The target was a type 11 methyltransferase from Sulfurovum.

Target sequence: MEKKNFFESVYENADHDDLSSIPWATLAPNVYLEKHLAMQGPVVGKKALVIGCGLGDDALILEKYGYEVEALDISPSAIALAKKRHSDSKVDFHVGDIYDMPSSSVGKYDFVYEGLTIQSLPPSDREKLVGIIVSLVAKEGELFVYAHAQDDTDNYGGPPWPLYADEFTLFEKEGLEQVYIEKETESKPVAPYKCCALYRK

Starting minibinder: MKVEDLLKDPEFREIARLFVRRYAYYKADYKDAEKIVEPLAKFIKRKKGLKSISPEGREAIRELVREVLKEL

The predicted pose of the binder on its target:
């Protein structure tokens, strides 16, 4: 796992007048997540989990579409910033480690969003995390994955370690059905490319 | 405290290298090291409580950025 003190150090030392200086911050919801939610339409009585929520924008778009949202990040400074930025929301932002989720969280969430967190682990460590993530998805629930990815012949090294195309099958090995997977289709990609995938339990 | 000496410390150097890799993946389109030098310089200043970075320190930052970008 990429050192958790690195993420906290970046958030703790962020320029609060320019949060876009944080390397991974877009200050907006992920466009692929937003497109998916727009096509799905609003929901009622559904629970969502955002893993590695950072500054909270993905959690906010899920709330906008009617989810009861829990959002966690290992970084206390990230959570403090998210709460400050989104002080009017009902999203449950909290500091948490995905490896320490309580047993009551098994099968709890109708929608799980994983954006850019799995890639912080080297490939050798991912099976355990994937298993934990899949276990959180409710029966007939969904998992949305957004990550950098690479072809079998690539070796970008890490961190972050882009997911090999074959690694998207890990979710299926844990019992999910892949509904779709999309590669970034516009503009010159920063190597590696970006991918989003939707799975259903 | 001199930034060029900080960047010789393995632990701090690793943090700086991680910053550059992440910035390149998400923000900069890579080959323009100067787009990463300033954000990294700001991060170092805030993390170490520095008011400014010397020309020598800034050049050490630039060298680190170029090194990491070559690995990508």
């Amino acid at each position: 796992m990429e050192k958790k003190n690195f993420f906290e150090s970046v958030y703790e030392n962020a320029d609060h007048d320019d949060l876009s200086s944080i390397p991974w911050a877009t200050l907006a919801p992920n466009v692929y997540l937003e497109k998916h939610l727009a096509m799905q339409g609003p929901v009622v009585g559904k629970k969502a989990l955002v893993i590695g929520c950072g500054l909270g924008d993905d959690a906010l778009i899920l709330e906008k579409y009617g989810y009861e949202v829990e959002a966690l990040d290992i970084s206390p400074s990230a959570i403090a910033l998210a709460k400050k930025r989104h002080s009017d929301s009902k999203v449950d932002f909290h500091v948490g480690d995905i490896y320490d989720m309580p047993s009551s969280s098994v099968g709890k969430y109708d929608f799980v969003y994983e954006g850019l967190t799995i890639q912080s682990l080297p490939p050798s460590d991912r099976e355990k995390l994937v298993g934990i993530i899949v276990s959180l998805v409710a029966k007939e629930g969904e998992l949305f994955v957004y990550a950098h990815a690479q072809d079998d012949t690539d070796n970008y090294g890490g961190p972050p370690w882009p997911l090999y195309a074959d690694e998207f099958t890990l979710f299926e090995k844990e019992g999910l059905e892949q509904v779709y997977i999309e590669k970034e289709t516009e503009s010159k990609p920063v190597a590696p490319y970006k991918c989003c995938a939707l799975y259903r339990k | 405290m001199k930034v060029e000496d900080l960047l010789k410390d393995p632990e701090f150097r690793e943090i700086a290298r991680l910053f550059v890799r992440r910035y390149a993946y998400y923000k900069a389109d890579y080959k323009d090291a100067e787009k990463i030098v300033e954000p990294l310089a700001k991060f170092i200043k805030r993390k170490k409580g520095l008011k400014s970075i010397s020309p020598e320190g800034r050049e050490a930052i630039r060298e680190l950025v170029r090194e990491v970008l070559k690995e990508l």

All structures and changes in binding described here were computed, not measured.

## Trial 1: R22N

R22N ranked better than the starting design. In binder helix 2, arginine had formed a salt bridge with target E2 and a hydrogen bond to S120. Asparagine gave up these and the contact with F7, but still met target F6, P23, W24 and P160, while binder Y26 gained contact with P160. A compact, neutral side chain may suit this aromatic, proline-rich patch better than a long, charged one. This variant became the working design.

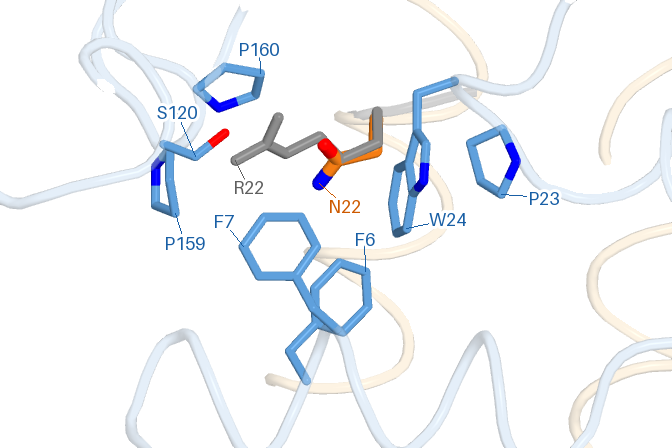
R22N with target F6, P23, W24 and P160, showing the old side chain in gray, the new one in orange and target residues in blue. In every panel, a dashed line is a polar contact in that particular model; the description keeps to bonds found in a majority of the models.

## Trial 2: K27W

K27W ranked far worse than the working design. From the loop after binder helix 2, lysine had hydrogen-bonded to the target backbone at S20, I22 and A25. Tryptophan only grazed target P23, and binder Y26 lost its hydrogen bond to target Q119. A rigid ring probably cannot replace an amine that serves several backbone carbonyls at once.

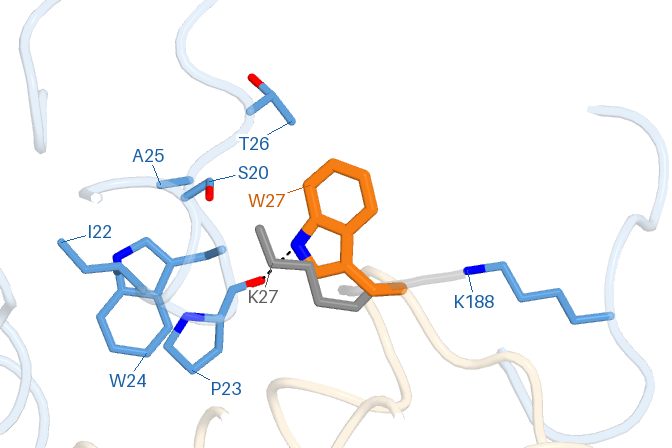
K27W with target S20, I22, P23 and A25.

## Trial 3: Y25R+Y26W

Y25R+Y26W was predicted to diminish binding greatly. At binder position 25, in helix 2, arginine hydrogen-bonded to the target backbone at G157 and P160 but abandoned tyrosine's contacts with H148, P162 and P192. W26 stayed against target P23 and W24 but lost the hydrogen bond to Q119. Either loss could have contributed.

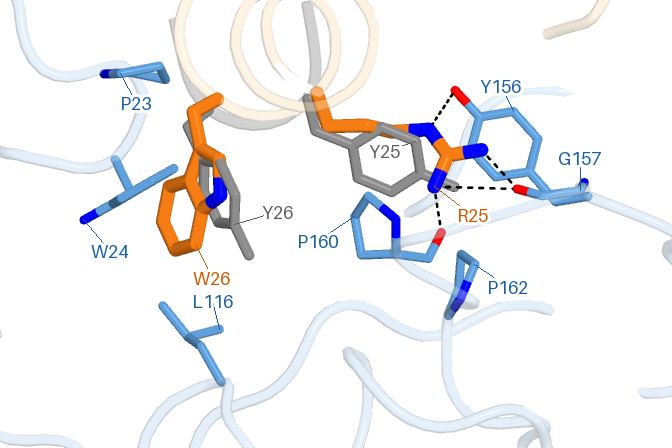
Y25R+Y26W with target P23, W24, G157, P160 and P162.

## Trial 4: L18F

L18F ranked lower. In binder helix 2, leucine had rested against target F6 and P159, and phenylalanine additionally reached F7, V10 and W24. However, binder N22 lost contact with target F6, and binder Y26 with P160, suggesting that the larger ring disturbed its neighbors' fit.

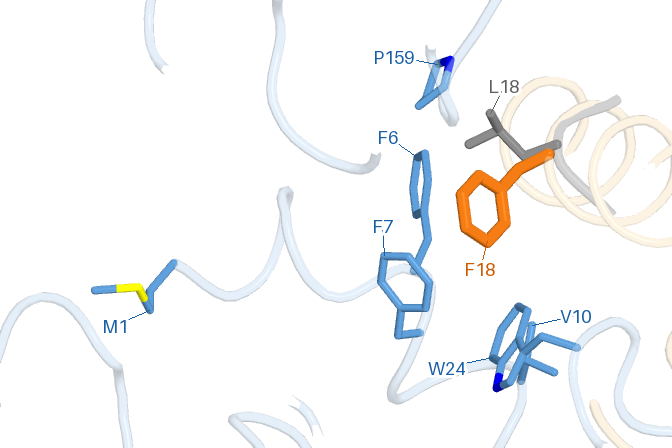
L18F with target F6, F7, V10, W24 and P159.

## Trial 5: L18V

L18V also ranked worse. Valine kept leucine's contacts with target F6 and P159, but binder N22 and Y26 lost the same contacts as with phenylalanine. Since both a larger and a smaller side chain fell short, leucine's size and shape appeared to seat this helix best.

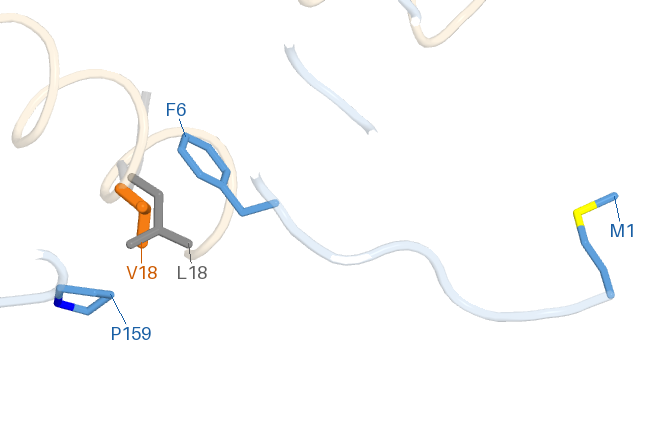
L18V with target F6 and P159.

## Trial 6: N22T+K47L

N22T+K47L ranked below the working design. Threonine retained target W24 but lost F6, P23 and P160. In binder helix 3, leucine lay against target N13 but could not make lysine's hydrogen bond to S9. New salt bridges from binder K42 to target D15 and D18 evidently did not compensate, and the two substitutions' effects could not be separated.

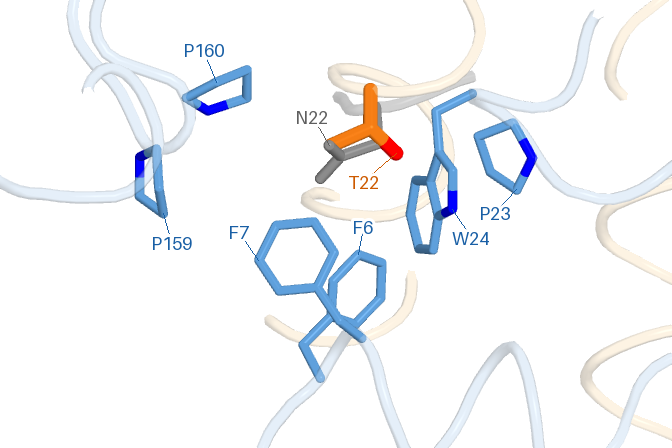
N22T with target F6, P23, W24 and P160.

## Trial 7: Y25F+K48A

Y25F+K48A was predicted to boost binding. Phenylalanine preserved tyrosine's contacts with target H148, P160, P162 and P192 and added Y156, so the hydroxyl seemed dispensable among these rings. Position 48, in binder helix 3, had no lasting contact with the target as lysine or alanine. Neither substitution was tested alone, and both entered the working design.

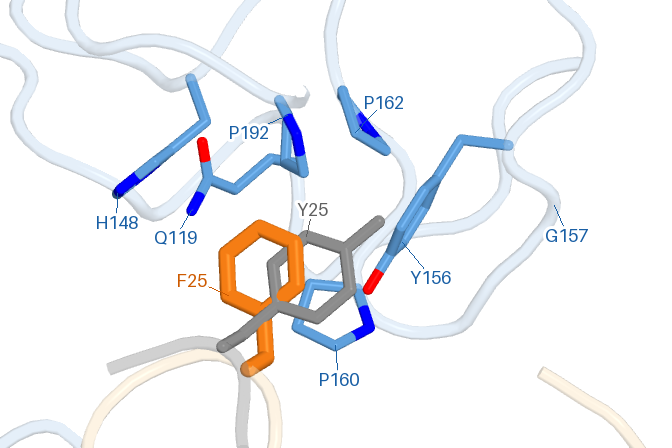
Y25F with target H148, Y156, P160, P162 and P192.

## Trial 8: K27M

K27M ranked far lower. Lysine's hydrogen bonds to the target backbone at S20, I22, P23 and A25 disappeared, leaving methionine with only a backbone hydrogen bond to target K188. Methionine resembles lysine in length and flexibility, so this result, like that of K27W, pointed to the charged amine as the essential feature.

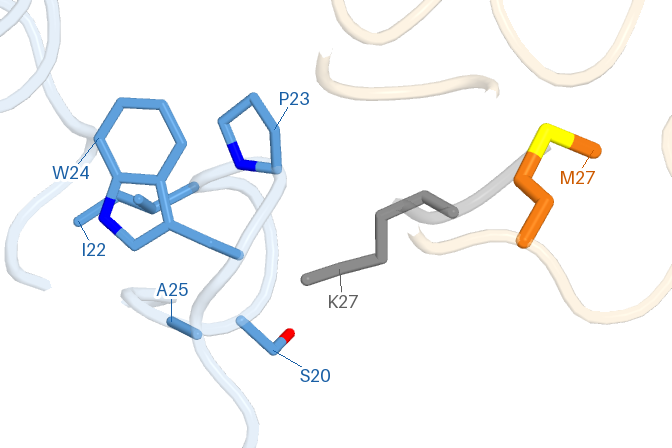
K27M with target S20, I22, P23 and A25.

## Trial 9: E14L+K47A

E14L+K47A ranked much worse. In binder helix 2, glutamate had touched target M1, whereas leucine found no consistent partner. Alanine at binder position 47 lost the hydrogen bond to target S9 and merely brushed N13. Shortening this side chain may have loosened helix 3 against the target, although E14L could also have contributed.

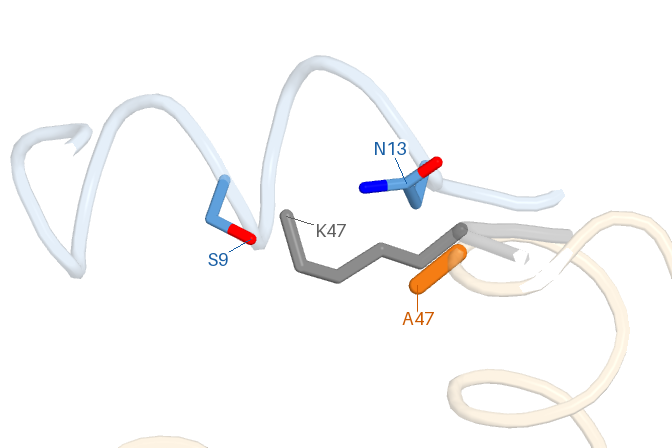
K47A with target S9 and N13.

## Trial 10: F25W+Y30R

F25W+Y30R left the ranking essentially unchanged. Tryptophan kept all of phenylalanine's contacts and added a hydrogen bond to target H148, while binder N22 lost contact with target P160. At binder loop position 30, a glancing contact with target V190 gave way to one with Y156. Position 25 seemed to have room for a larger ring, but the pair was not carried forward.

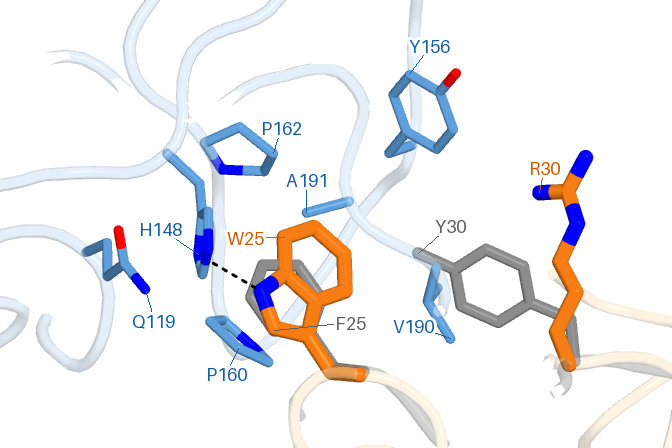
F25W+Y30R with target H148, Y156, P160, P162 and V190.

## Trial 11: E11K+Y26K

E11K+Y26K was predicted to diminish binding. Position 11, in binder helix 2, lost only a faint contact with target M1. K26 gave up tyrosine's contacts with target H148, P160 and Q119 and instead hydrogen-bonded to the backbone at S20 and I22. Binder K27 lost its own bond to S20, so the adjacent lysines may have competed for one site.

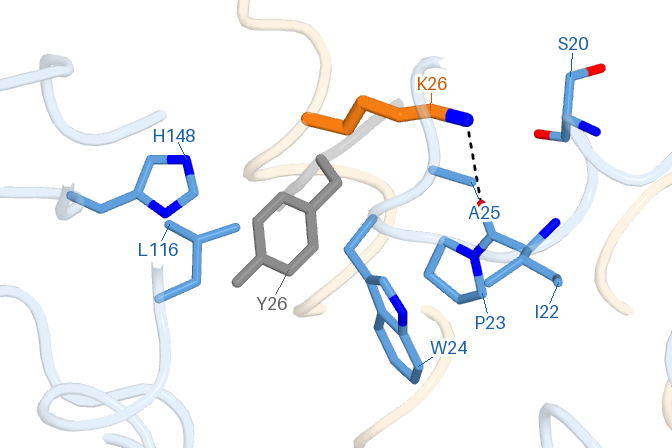
Y26K with target S20, I22, P23, W24 and H148.

## Trial 12: E14W

E14W ranked lower. Tryptophan kept glutamate's contact with target M1 and added P159. Nearby, binder R21 rearranged its hydrogen bonds to the target backbone, and binder Y26 lost contact with target P160. The same shifts had accompanied E14L+K47A, so a hydrophobic residue here may unsettle the helix's fit, though the contacts gave no firm explanation.

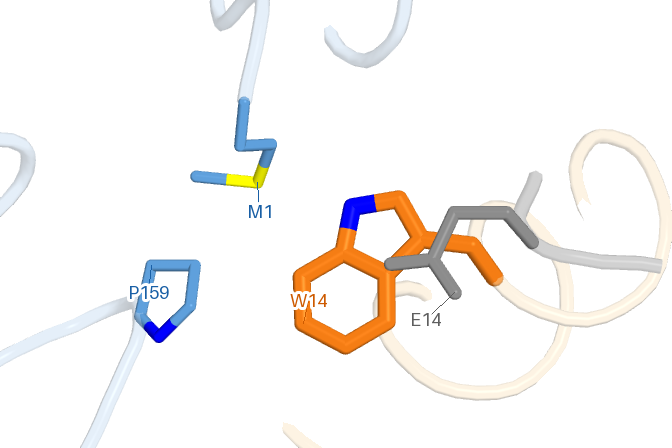
E14W with target M1 and P159.

## Trial 13: Y30G+A33V

Y30G+A33V ranked higher. Glycine removed the tyrosine's marginal contact with target V190, and position 33, in binder helix 3, had no persistent target contact before or after. The contacts did not explain the gain. Glycine may have eased the loop's turn, or valine may have improved the binder's internal packing. Both were kept in the working design.

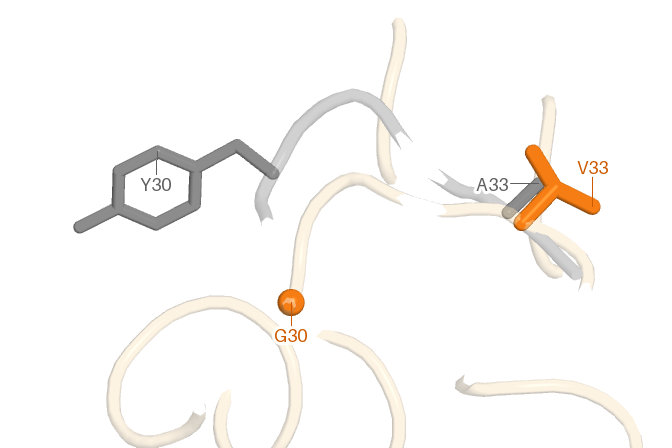
Y30G+A33V, with the old binder laid onto the new pose and no target residue close enough to be drawn.

## Trial 14: Y26F

Y26F ranked worse. Phenylalanine still lay against target P23, W24, L116 and H148, but lost the hydrogen bond to Q119 and the contact with P160. Binder F25 also lost target Y156, and binder K27 its bond to the P23 backbone. The hydroxyl probably helped position this whole segment, consistent with the earlier variants carrying Y26W or Y26K, which also lacked the Q119 bond.

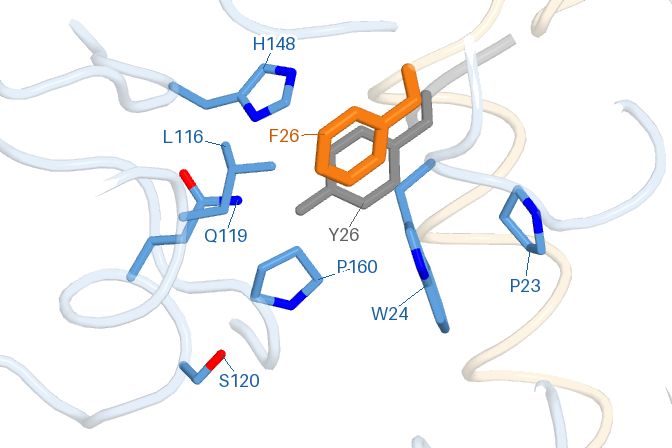
Y26F with target P23, W24, L116, Q119, H148 and P160.

## Trial 15: K47N

K47N was predicted to diminish binding. Asparagine kept a hydrogen bond to target S9 and added a backbone hydrogen bond to N13, while binder K27 lost its bond to the target P23 backbone. The local contacts did not account for the decline. Lysine's reach or charge may matter, since the variants carrying leucine or alanine here also ranked lower.

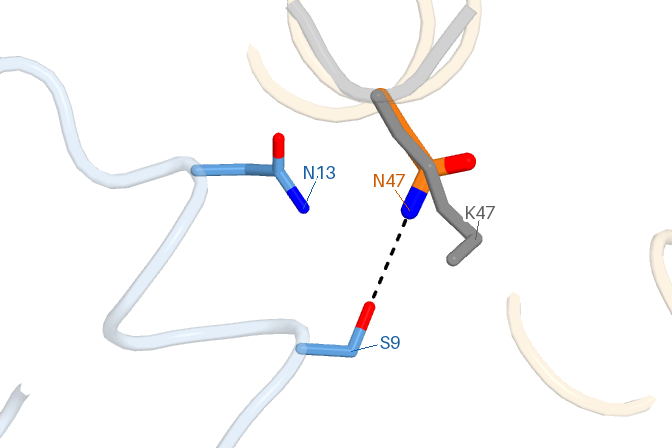
K47N with target S9 and N13.

## Final design and target preferences

The best design, from trial 13, carried R22N+Y25F+Y30G+A33V+K48A. It ranked far better than the starting design, and its interface was predicted with confidence.

Final sequence: MKVEDLLKDPEFREIARLFVRNYAFYKADGKDVEKIVEPLAKFIKRKAGLKSISPEGREAIRELVREVLKEL

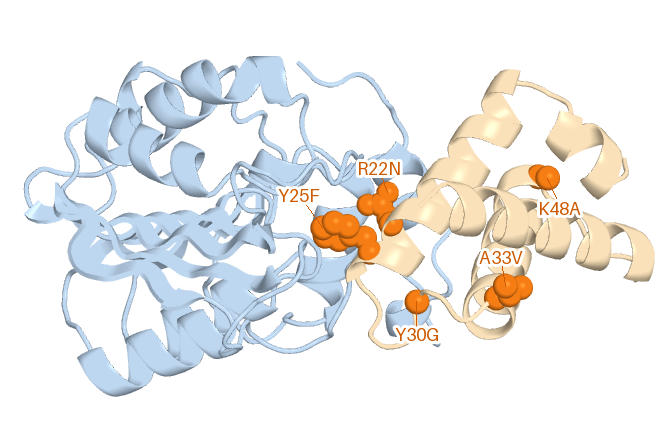
The final complex, with the target in pale blue, the binder in pale orange and side chains that differ from the start as orange spheres.

Binder helix 2 and the following loop carried most of the interface. The predictions favored lysine at 27, bonding to the target backbone between S20 and A25, and tyrosine at 26, with its ring against target P23 and W24 and its hydroxyl toward Q119. They also favored an aromatic ring at binder position 25 among target H148, Y156 and the nearby prolines, a compact asparagine at 22, and leucine at 18 against target F6 and P159.

In binder helix 3, lysine was preferred at 47, beside target S9. Binder F43 lay against target S9, V10 and N13, and binder K42 and R46 formed salt bridges with target D15, but these positions were never varied.

The predictions argued most strongly against hydrophobic replacements for binder K27. They also disfavored removing the Y26 hydroxyl, resizing L18, shortening K47 and placing a bulky hydrophobic residue at 14. Extra contacts from one side chain were no guarantee of a higher rank, particularly when its neighbors lost theirs.